The target was a STAS/SEC14 domain-containing protein from Bacillales. Its binding site spanned helices, strands and loops, with a patch of aromatic and aliphatic side chains bordered by charged and polar ones.

Target sequence: MSKQNISTTVSGDLIVTHLIGKINTDDVNEWFHGFEHACQQFISENRKYKLLVDRKGYTPDHFSVQKAWKDKFFNETLLNHSKAIAFLLEEGEIMNYLQQSNTKKSVNFFDNYEQALIWLNEYSI

The starting design was a 65-residue minibinder with two helices and a tail: QNEKQAEAMAKLMRMIRRFLRRAAEILEGDGDEEEEEELLEEMMRVLDAMDYRMFIMYFYFDDEQ

Folding the sequences together gives this model.
């Protein structure tokens, strides 16, 4: 059973957000509170951020959790202030499909945390 | 680009169809609790893929317009 990790940290222009483990709707709300707070620090200063979204090990306990996640995360107001987003996912067919089918230069998919950080650190507009 | 996005969507739909066929087989075979839990986790990953695919296709960043 994987440990739950719900956390968001800011370092320079990088936001790292974790939503990991067995997740219910209350957990998504807790996660979003921290994530939105971090994004608002940049938005209030009209600054853009780099973002690592770590859901490797994310196990929602019901379909309503997935709906809650997507309704909170895919938020134009927050994400328009991002300049690059790396999604960290489980290795496998789905991650490979997303990585291979991706057409957005400012978005990428990884199954390795260090590779995601390297890509974000080297990303330039 | 539209042709590549349509092909990517078709591949995703084939993955979904394969998933639905497996789900039907498990339900017909009176699958045990472990198999049903694995099916649920797989379904959530497929839903994630749909959401990410839609994001790649339609979501907009200022520096990419």
């Amino acid at each position: 059973m994987s440990k739950q990790n719900i956390s968001t940290t800011v370092s320079g222009d990088l936001i790292v957000t974790h939503l990991i483990g067995k997740i219910n709707t209350d957990d998504v709300n807790e996660w979003f509170h921290g994530f939105e707070h971090a994004c608002q620090q940049f938005i209030s200063e009209n600054r853009k951020y780099k973002l690592l979204v770590d859901r490797k090990g994310y196990t929602p306990d019901h379909f309503s959790v997935q709906k809650a996640w997507k309704d909170k995360f895919f938020n134009e107001t927050l994400l328009n202030h991002s300049k690059a987003i790396a999604f960290l996912l489980e290795e496998g067919e789905i991650m490979n499909y997303l990585q291979q089918s991706n057409t957005k230069k400012s978005v990428n998919f990884f199954d390795n945390y260090e590779q995601a950080l390297i890509w974000l650190n080297e990303y330039s507009i | 680009q539209n042709e590549k996005q349509a092909e990517a969507m078709a591949k995703l739909m084939r993955m979904i169809r394969r998933f639905l066929r497996r789900a039907a087989e498990i339900l017909e075979g009176d699958g045990d609790e472990e198999e049903e839990e694995e099916l649920l986790e797989e379904m959530m990953r497929v839903l994630d893929a749909m959401d990410y695919r839609m994001f790649i296709m339609y979501f907009y960043f200022d520096d990419e317009q």

Every structure and binding outcome below was computed, and none was measured. Each step mutated the template, meaning the best design so far, and only improvements were carried forward.

## Step 1: Arg45 to Glu, Ala49 to Pro

With Arg45 changed to Glu and Ala49 to Pro in helix 2, predicted affinity fell sharply. Both original residues had only grazed the target around its Ile94, and the variant could not be placed reliably. Proline may have disrupted the helix, although the charge reversal could also have contributed.

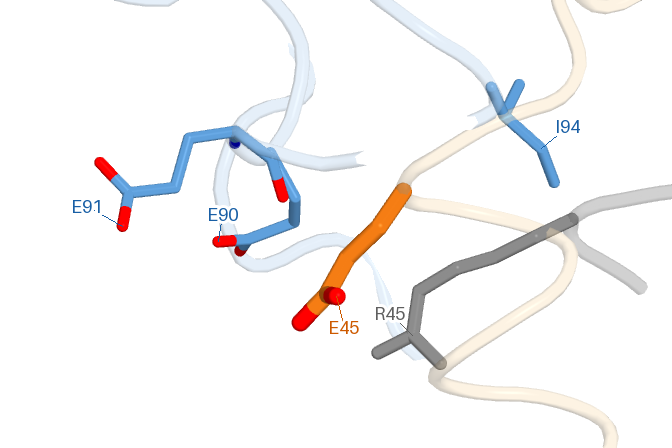
Arg45 to Glu, overlaid on the earlier pose, with the old side chain gray, the new one orange, and target Glu90, Glu91 and Ile94 blue. These views use one predicted model apiece and draw its polar contacts as dashes; only those that persist from model to model count as bonds in the text.

## Step 2: Leu40 to Trp, Phe61 to Tyr

Mutating Leu40 to Trp in helix 2 and Phe61 to Tyr in the tail left the modelled binder about as sticky as before. Trp40 gained a hydrogen bond to the target's Pro60 backbone and packing against its His62 and Phe63, while position 61 let go of target Ile85 and Val107. Gain and loss may have cancelled, and neither mutation was kept.

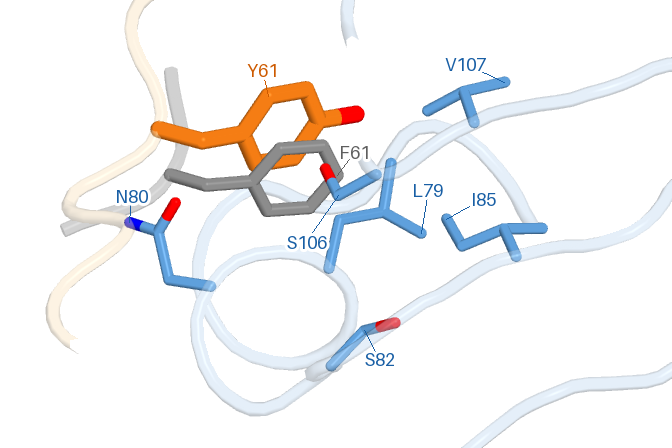
Phe61 to Tyr, with target Leu79, Ile85 and Val107.

## Step 3: Phe55 to Met

In the Phe55 to Met variant, predicted recognition was poorer than in the template. This helix 2 ring had nestled against target Phe74, Leu79 and Phe87, and no dependable binding mode emerged without it. Flexible methionine probably filled that hydrophobic patch less well.

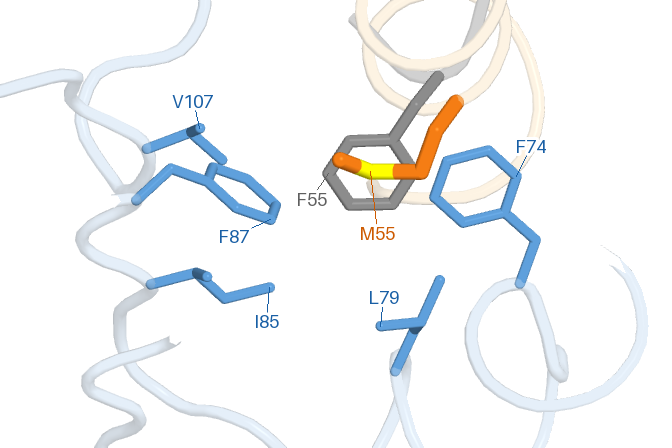
Phe55 to Met, with target Phe74, Leu79 and Phe87.

## Step 4: Leu12 to Thr, Asp51 to Trp

Next came Leu12 to Thr in helix 1 and Asp51 to Trp in helix 2. The computed verdict was an impaired binder, with an uncertain pose. Leu12 had rested on target Tyr97, while Asp51 had formed a salt bridge with target Lys70. Losing either the greasy contact or the charge pair could have been responsible.

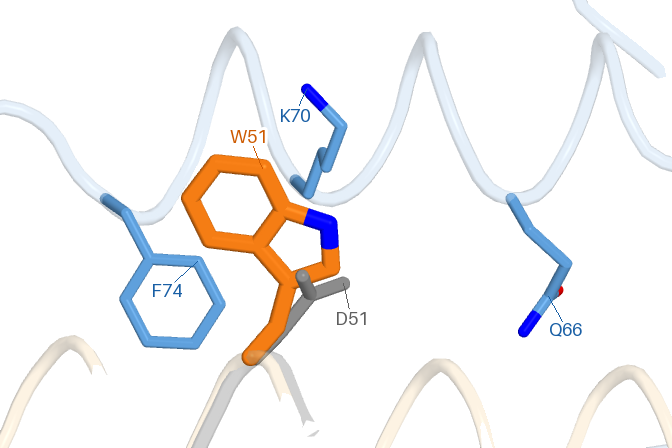
Asp51 to Trp, with target Gln66, Lys70 and Phe74.

## Step 5: Lys11 to Met

Changing Lys11 to Met in helix 1 raised predicted affinity and gave a new template. Lysine had leaned on target Tyr97 alone, whereas methionine also reached Asn96 and Gln100, suggesting that a long, uncharged chain suited this surface. Binder Lys4 and Gln5 gained hydrogen bonds to target Gln100 and Ser101, though some contacts elsewhere disappeared.

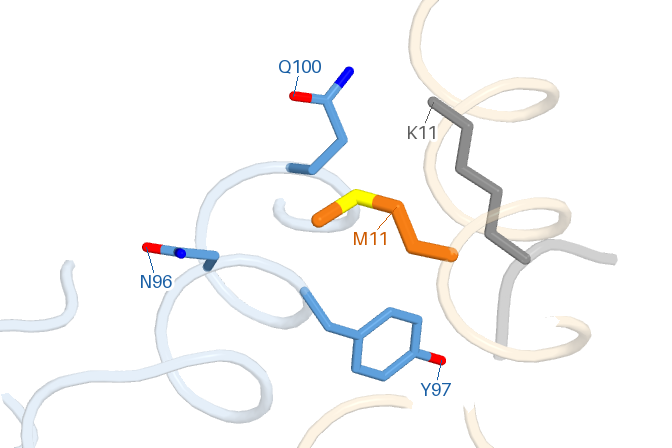
Lys11 to Met, with target Asn96, Tyr97 and Gln100.

## Step 6: Glu41 to Gln

Glu41 to Gln in helix 2 made the modelled binder stickier and was kept. The glutamate had no lasting partner in the template, but glutamine hydrogen-bonded to the backbone of target Pro60. An amide can donate a hydrogen bond to a backbone carbonyl, which a charged carboxylate cannot, and that plausibly explained the gain.

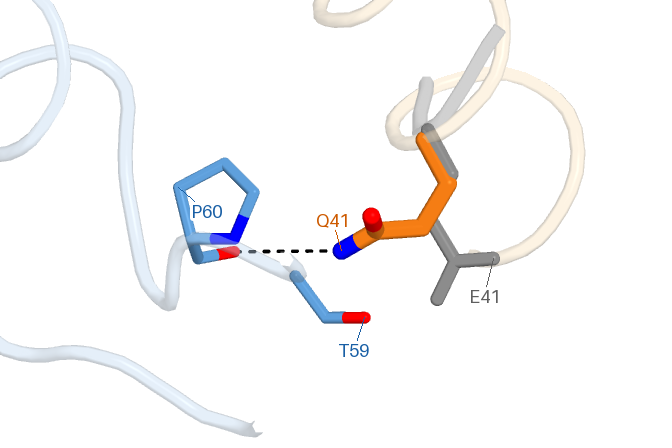
Glu41 to Gln, with target Thr59 and Pro60.

## Step 7: Arg18 to Ile

With Arg18 mutated to Ile in helix 1, predicted recognition was far poorer. Arginine had formed a salt bridge with target Glu93, while the short, neutral isoleucine found no steady partner. Binder Lys4 and Glu7 also lost hydrogen bonds to target Gln100, so the bridge may have helped position the whole helix.

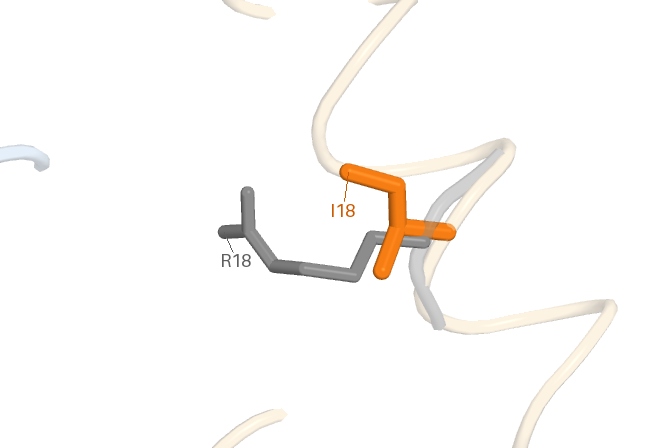
Arg18 to Ile, with the old binder overlaid on the new pose.

## Step 8: Ala49 to Gly, Phe61 to Gly

Ala49 to Gly in helix 2 came with Phe61 to Gly in the tail, and the prediction was a badly impaired binder. Ala49's packing against target Ile94 and Tyr97 largely vanished. Phe61 had only brushed the target in this template, but its neighbours Phe59 and Tyr60 lost contacts too. Glycine's flexibility may have loosened either region.

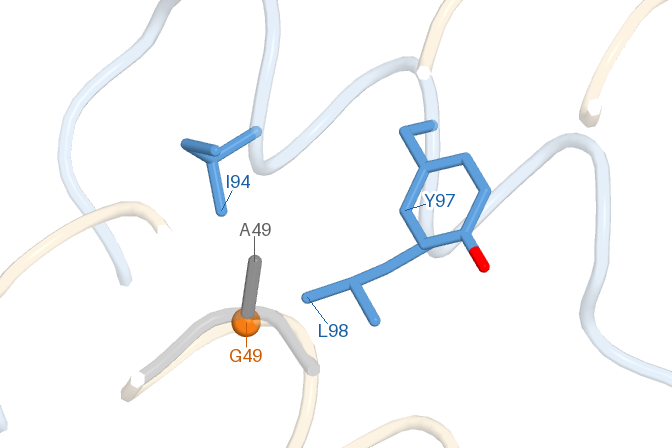
Ala49 to Gly, with target Ile94, Tyr97 and Leu98.

## Step 9: Leu12 to Asp, Phe61 to Tyr

As a result of Leu12 to Asp and Phe61 to Tyr, computed affinity dropped steeply, leaving no trustworthy pose. The tail mutation had been tolerated in step 2, albeit in a different background. Suspicion therefore fell on helix 1, where a charge replaced the leucine lying against target Tyr97.

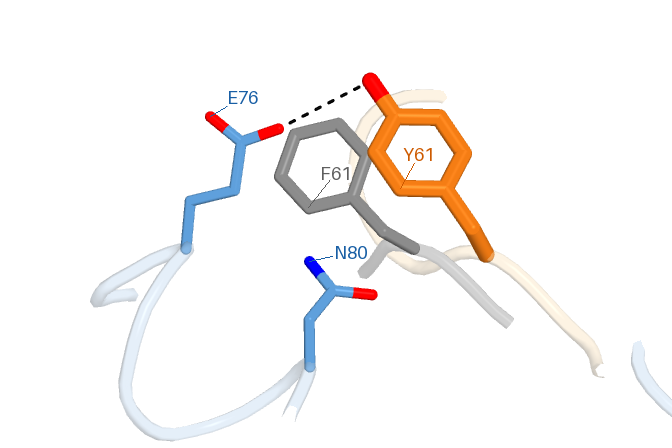
Phe61 to Tyr, with target Glu76 and Asn80.

## Step 10: Arg53 to Phe

Arg53 to Phe in helix 2 rendered the modelled binder less sticky. Arginine had hydrogen-bonded to target Tyr97 and lain against it and Ser101, whereas phenylalanine merely skimmed target Leu98. Binder Lys4 and Gln5 lost their hydrogen bonds as well. The position seemed to need reach and polarity that the ring lacked.

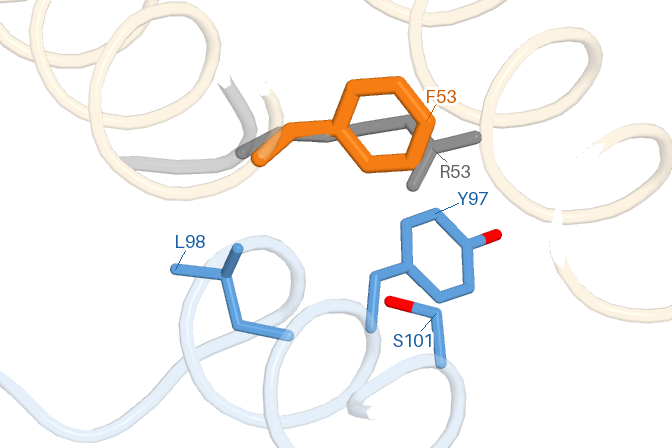
Arg53 to Phe, with target Tyr97, Leu98 and Ser101.

## Step 11: Asp48 to His, Glu64 to Val

In the variant combining Asp48 to His in helix 2 with Glu64 to Val in the tail, predicted recognition declined. Histidine settled against target Tyr58 and Gln66, and valine found target Ile125. However, target Arg55 lost both its salt bridge to Asp48 and its hydrogen bond to binder Tyr52, which probably outweighed the new packing.

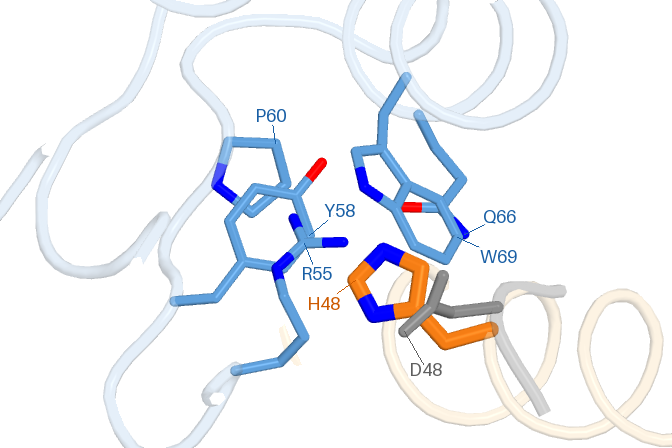
Asp48 to His, with target Arg55, Tyr58 and Gln66.

## Step 12: Met15 to Ile, Met54 to Glu

Met15 to Ile in helix 1 was paired with Met54 to Glu in helix 2. The computed verdict was an improved binder, and both joined the template. Ile15 stayed against target Glu93 and Ile94 but gave up Tyr97. Position 54, previously unengaged, formed a salt bridge with target Lys70 and touched Phe74. That charge pair was a plausible source of the gain, though neither mutation was tried alone.

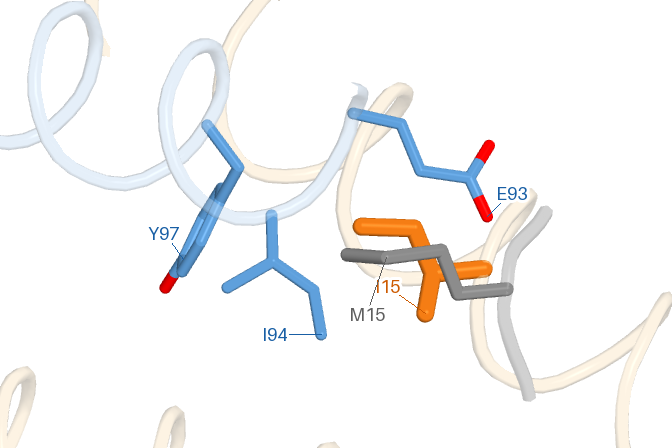
Met15 to Ile, with target Glu93, Ile94 and Tyr97.

## Step 13: Lys4 to Thr, Asp62 to Gly

After Lys4 to Thr in helix 1 and Asp62 to Gly in the tail, predicted affinity plunged. Thr4 still touched target Gln100, but the backbone hydrogen bond was gone. Gly62 gave up the aspartate's hydrogen bonds to target Lys105 and Ser106 and its packing against Lys104 and Lys105. Releasing the tail may have mattered more, but the two effects were not separated.

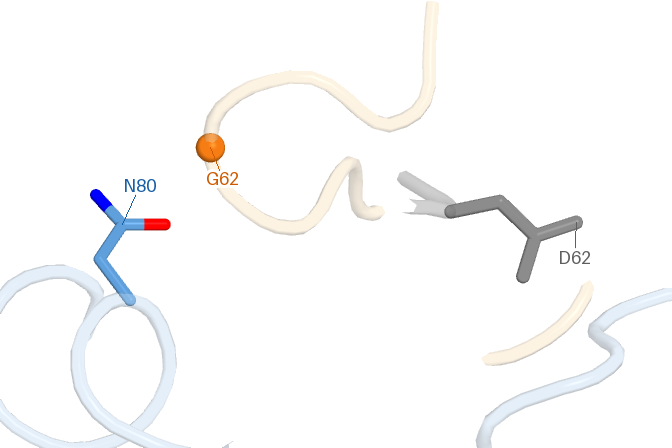
Asp62 to Gly near target Asn80, with the old binder overlaid on the new pose.

## Step 14: Glu7 to Asn, Asp48 to Ser

Glu7 to Asn in helix 1 and Asp48 to Ser in helix 2 made the binder less sticky in the prediction. Position 7 traded its hydrogen bond to target Gln100 for simple packing. Ser48 still hydrogen-bonded to target Gln66, but target Arg55 again lost its links to binder positions 48 and 52. As in step 11, this hinted that the negative charge mattered.

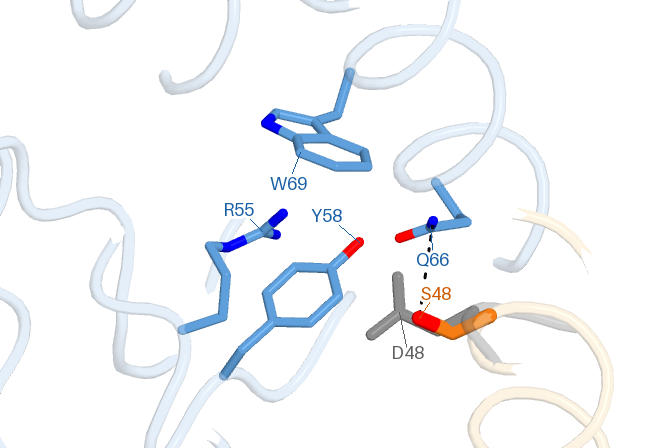
Asp48 to Ser, with target Arg55, Tyr58, Gln66 and Trp69.

## Step 15: Tyr60 to Glu

The Tyr60 to Glu variant was predicted to recognise the target less well. This tail tyrosine had packed against target Leu79, Ile85 and Val107 while hydrogen-bonding to Ser82. Glutamate made only glancing contact with target Asn80, presumably because a carboxylate was ill suited to the largely nonpolar patch.

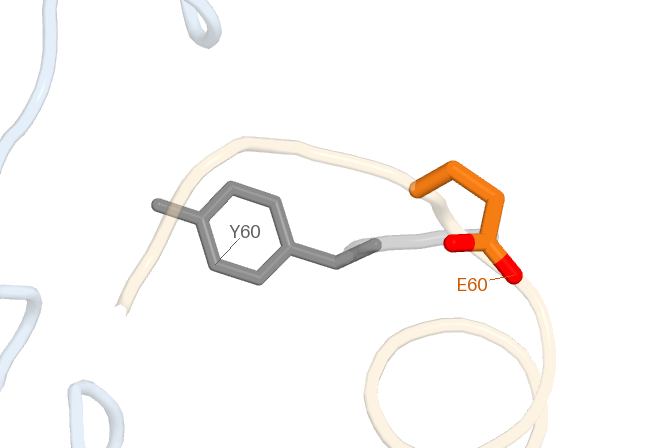
Tyr60 to Glu, with the old binder overlaid on the new pose.

## Step 16: Phe59 to Ala

For Phe59 to Ala, at the end of helix 2, the prediction was an impaired binder. The ring had covered target Phe74, Asn75, Glu76 and Leu79, a surface that a methyl group was apparently too small to reach. Neighbouring binder Tyr60 also lost its hold on target Ser82.

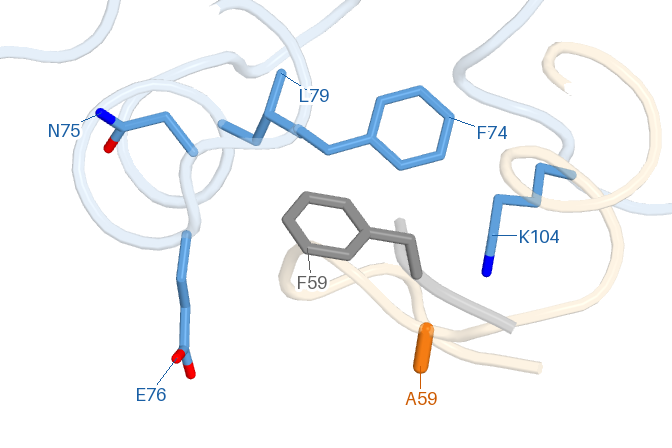
Phe59 to Ala, with target Phe74, Asn75, Glu76 and Leu79.

## Step 17: Met11 to Val

Changing Met11 to Val in helix 1 greatly reduced predicted affinity. Valine kept target Tyr97 but missed Asn96 and Gln100, and binder Lys4 and Ala8 also came away from Gln100. Hydrophobicity alone seemed insufficient: valine is shorter than methionine, and its branched shape is less favourable in a helix.

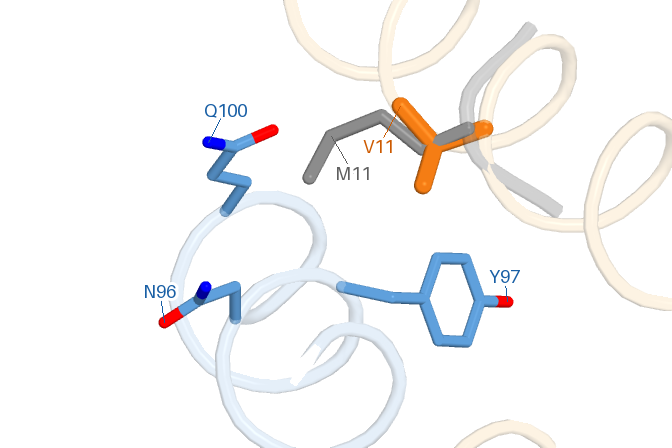
Met11 to Val, with target Asn96, Tyr97 and Gln100.

## What this target wanted

The best design came from step 12 and was predicted to bind far better than the start, with a confidently modelled interface. It carried Lys11 to Met, Met15 to Ile, Glu41 to Gln and Met54 to Glu.

Final sequence: QNEKQAEAMAMLMRIIRRFLRRAAEILEGDGDEEEEEELLQEMMRVLDAMDYREFIMYFYFDDEQ

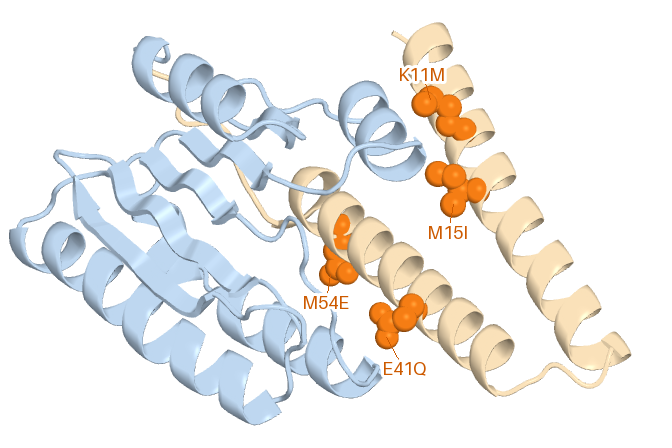
The final complex, with the target pale blue, the binder pale orange and side chains that differ from the start as orange spheres.

The predictions favoured an aromatic centre, with binder Phe55, Phe59 and Tyr60 covering the target's patch around Phe74, Leu79 and Ile85. Binder Tyr52, never mutated, packed alongside them. On helix 1 they favoured a long, uncharged residue at 11 and probably a hydrophobic one at 12, both against target Tyr97.

Around that centre they favoured matched polar partners: binder Arg18 for target Glu93, Gln41 for the target's Pro60 backbone, and Arg53 for target Tyr97. Paired mutations also pointed, less firmly, to acids at binder positions 48, 51, 54 and 62, facing target Arg55, Lys70 and the loop around Lys105.

The changes to avoid, by these predictions, were replacing the central rings, shortening residue 11, breaking salt bridges and probably putting proline or glycine into the middle of helix 2.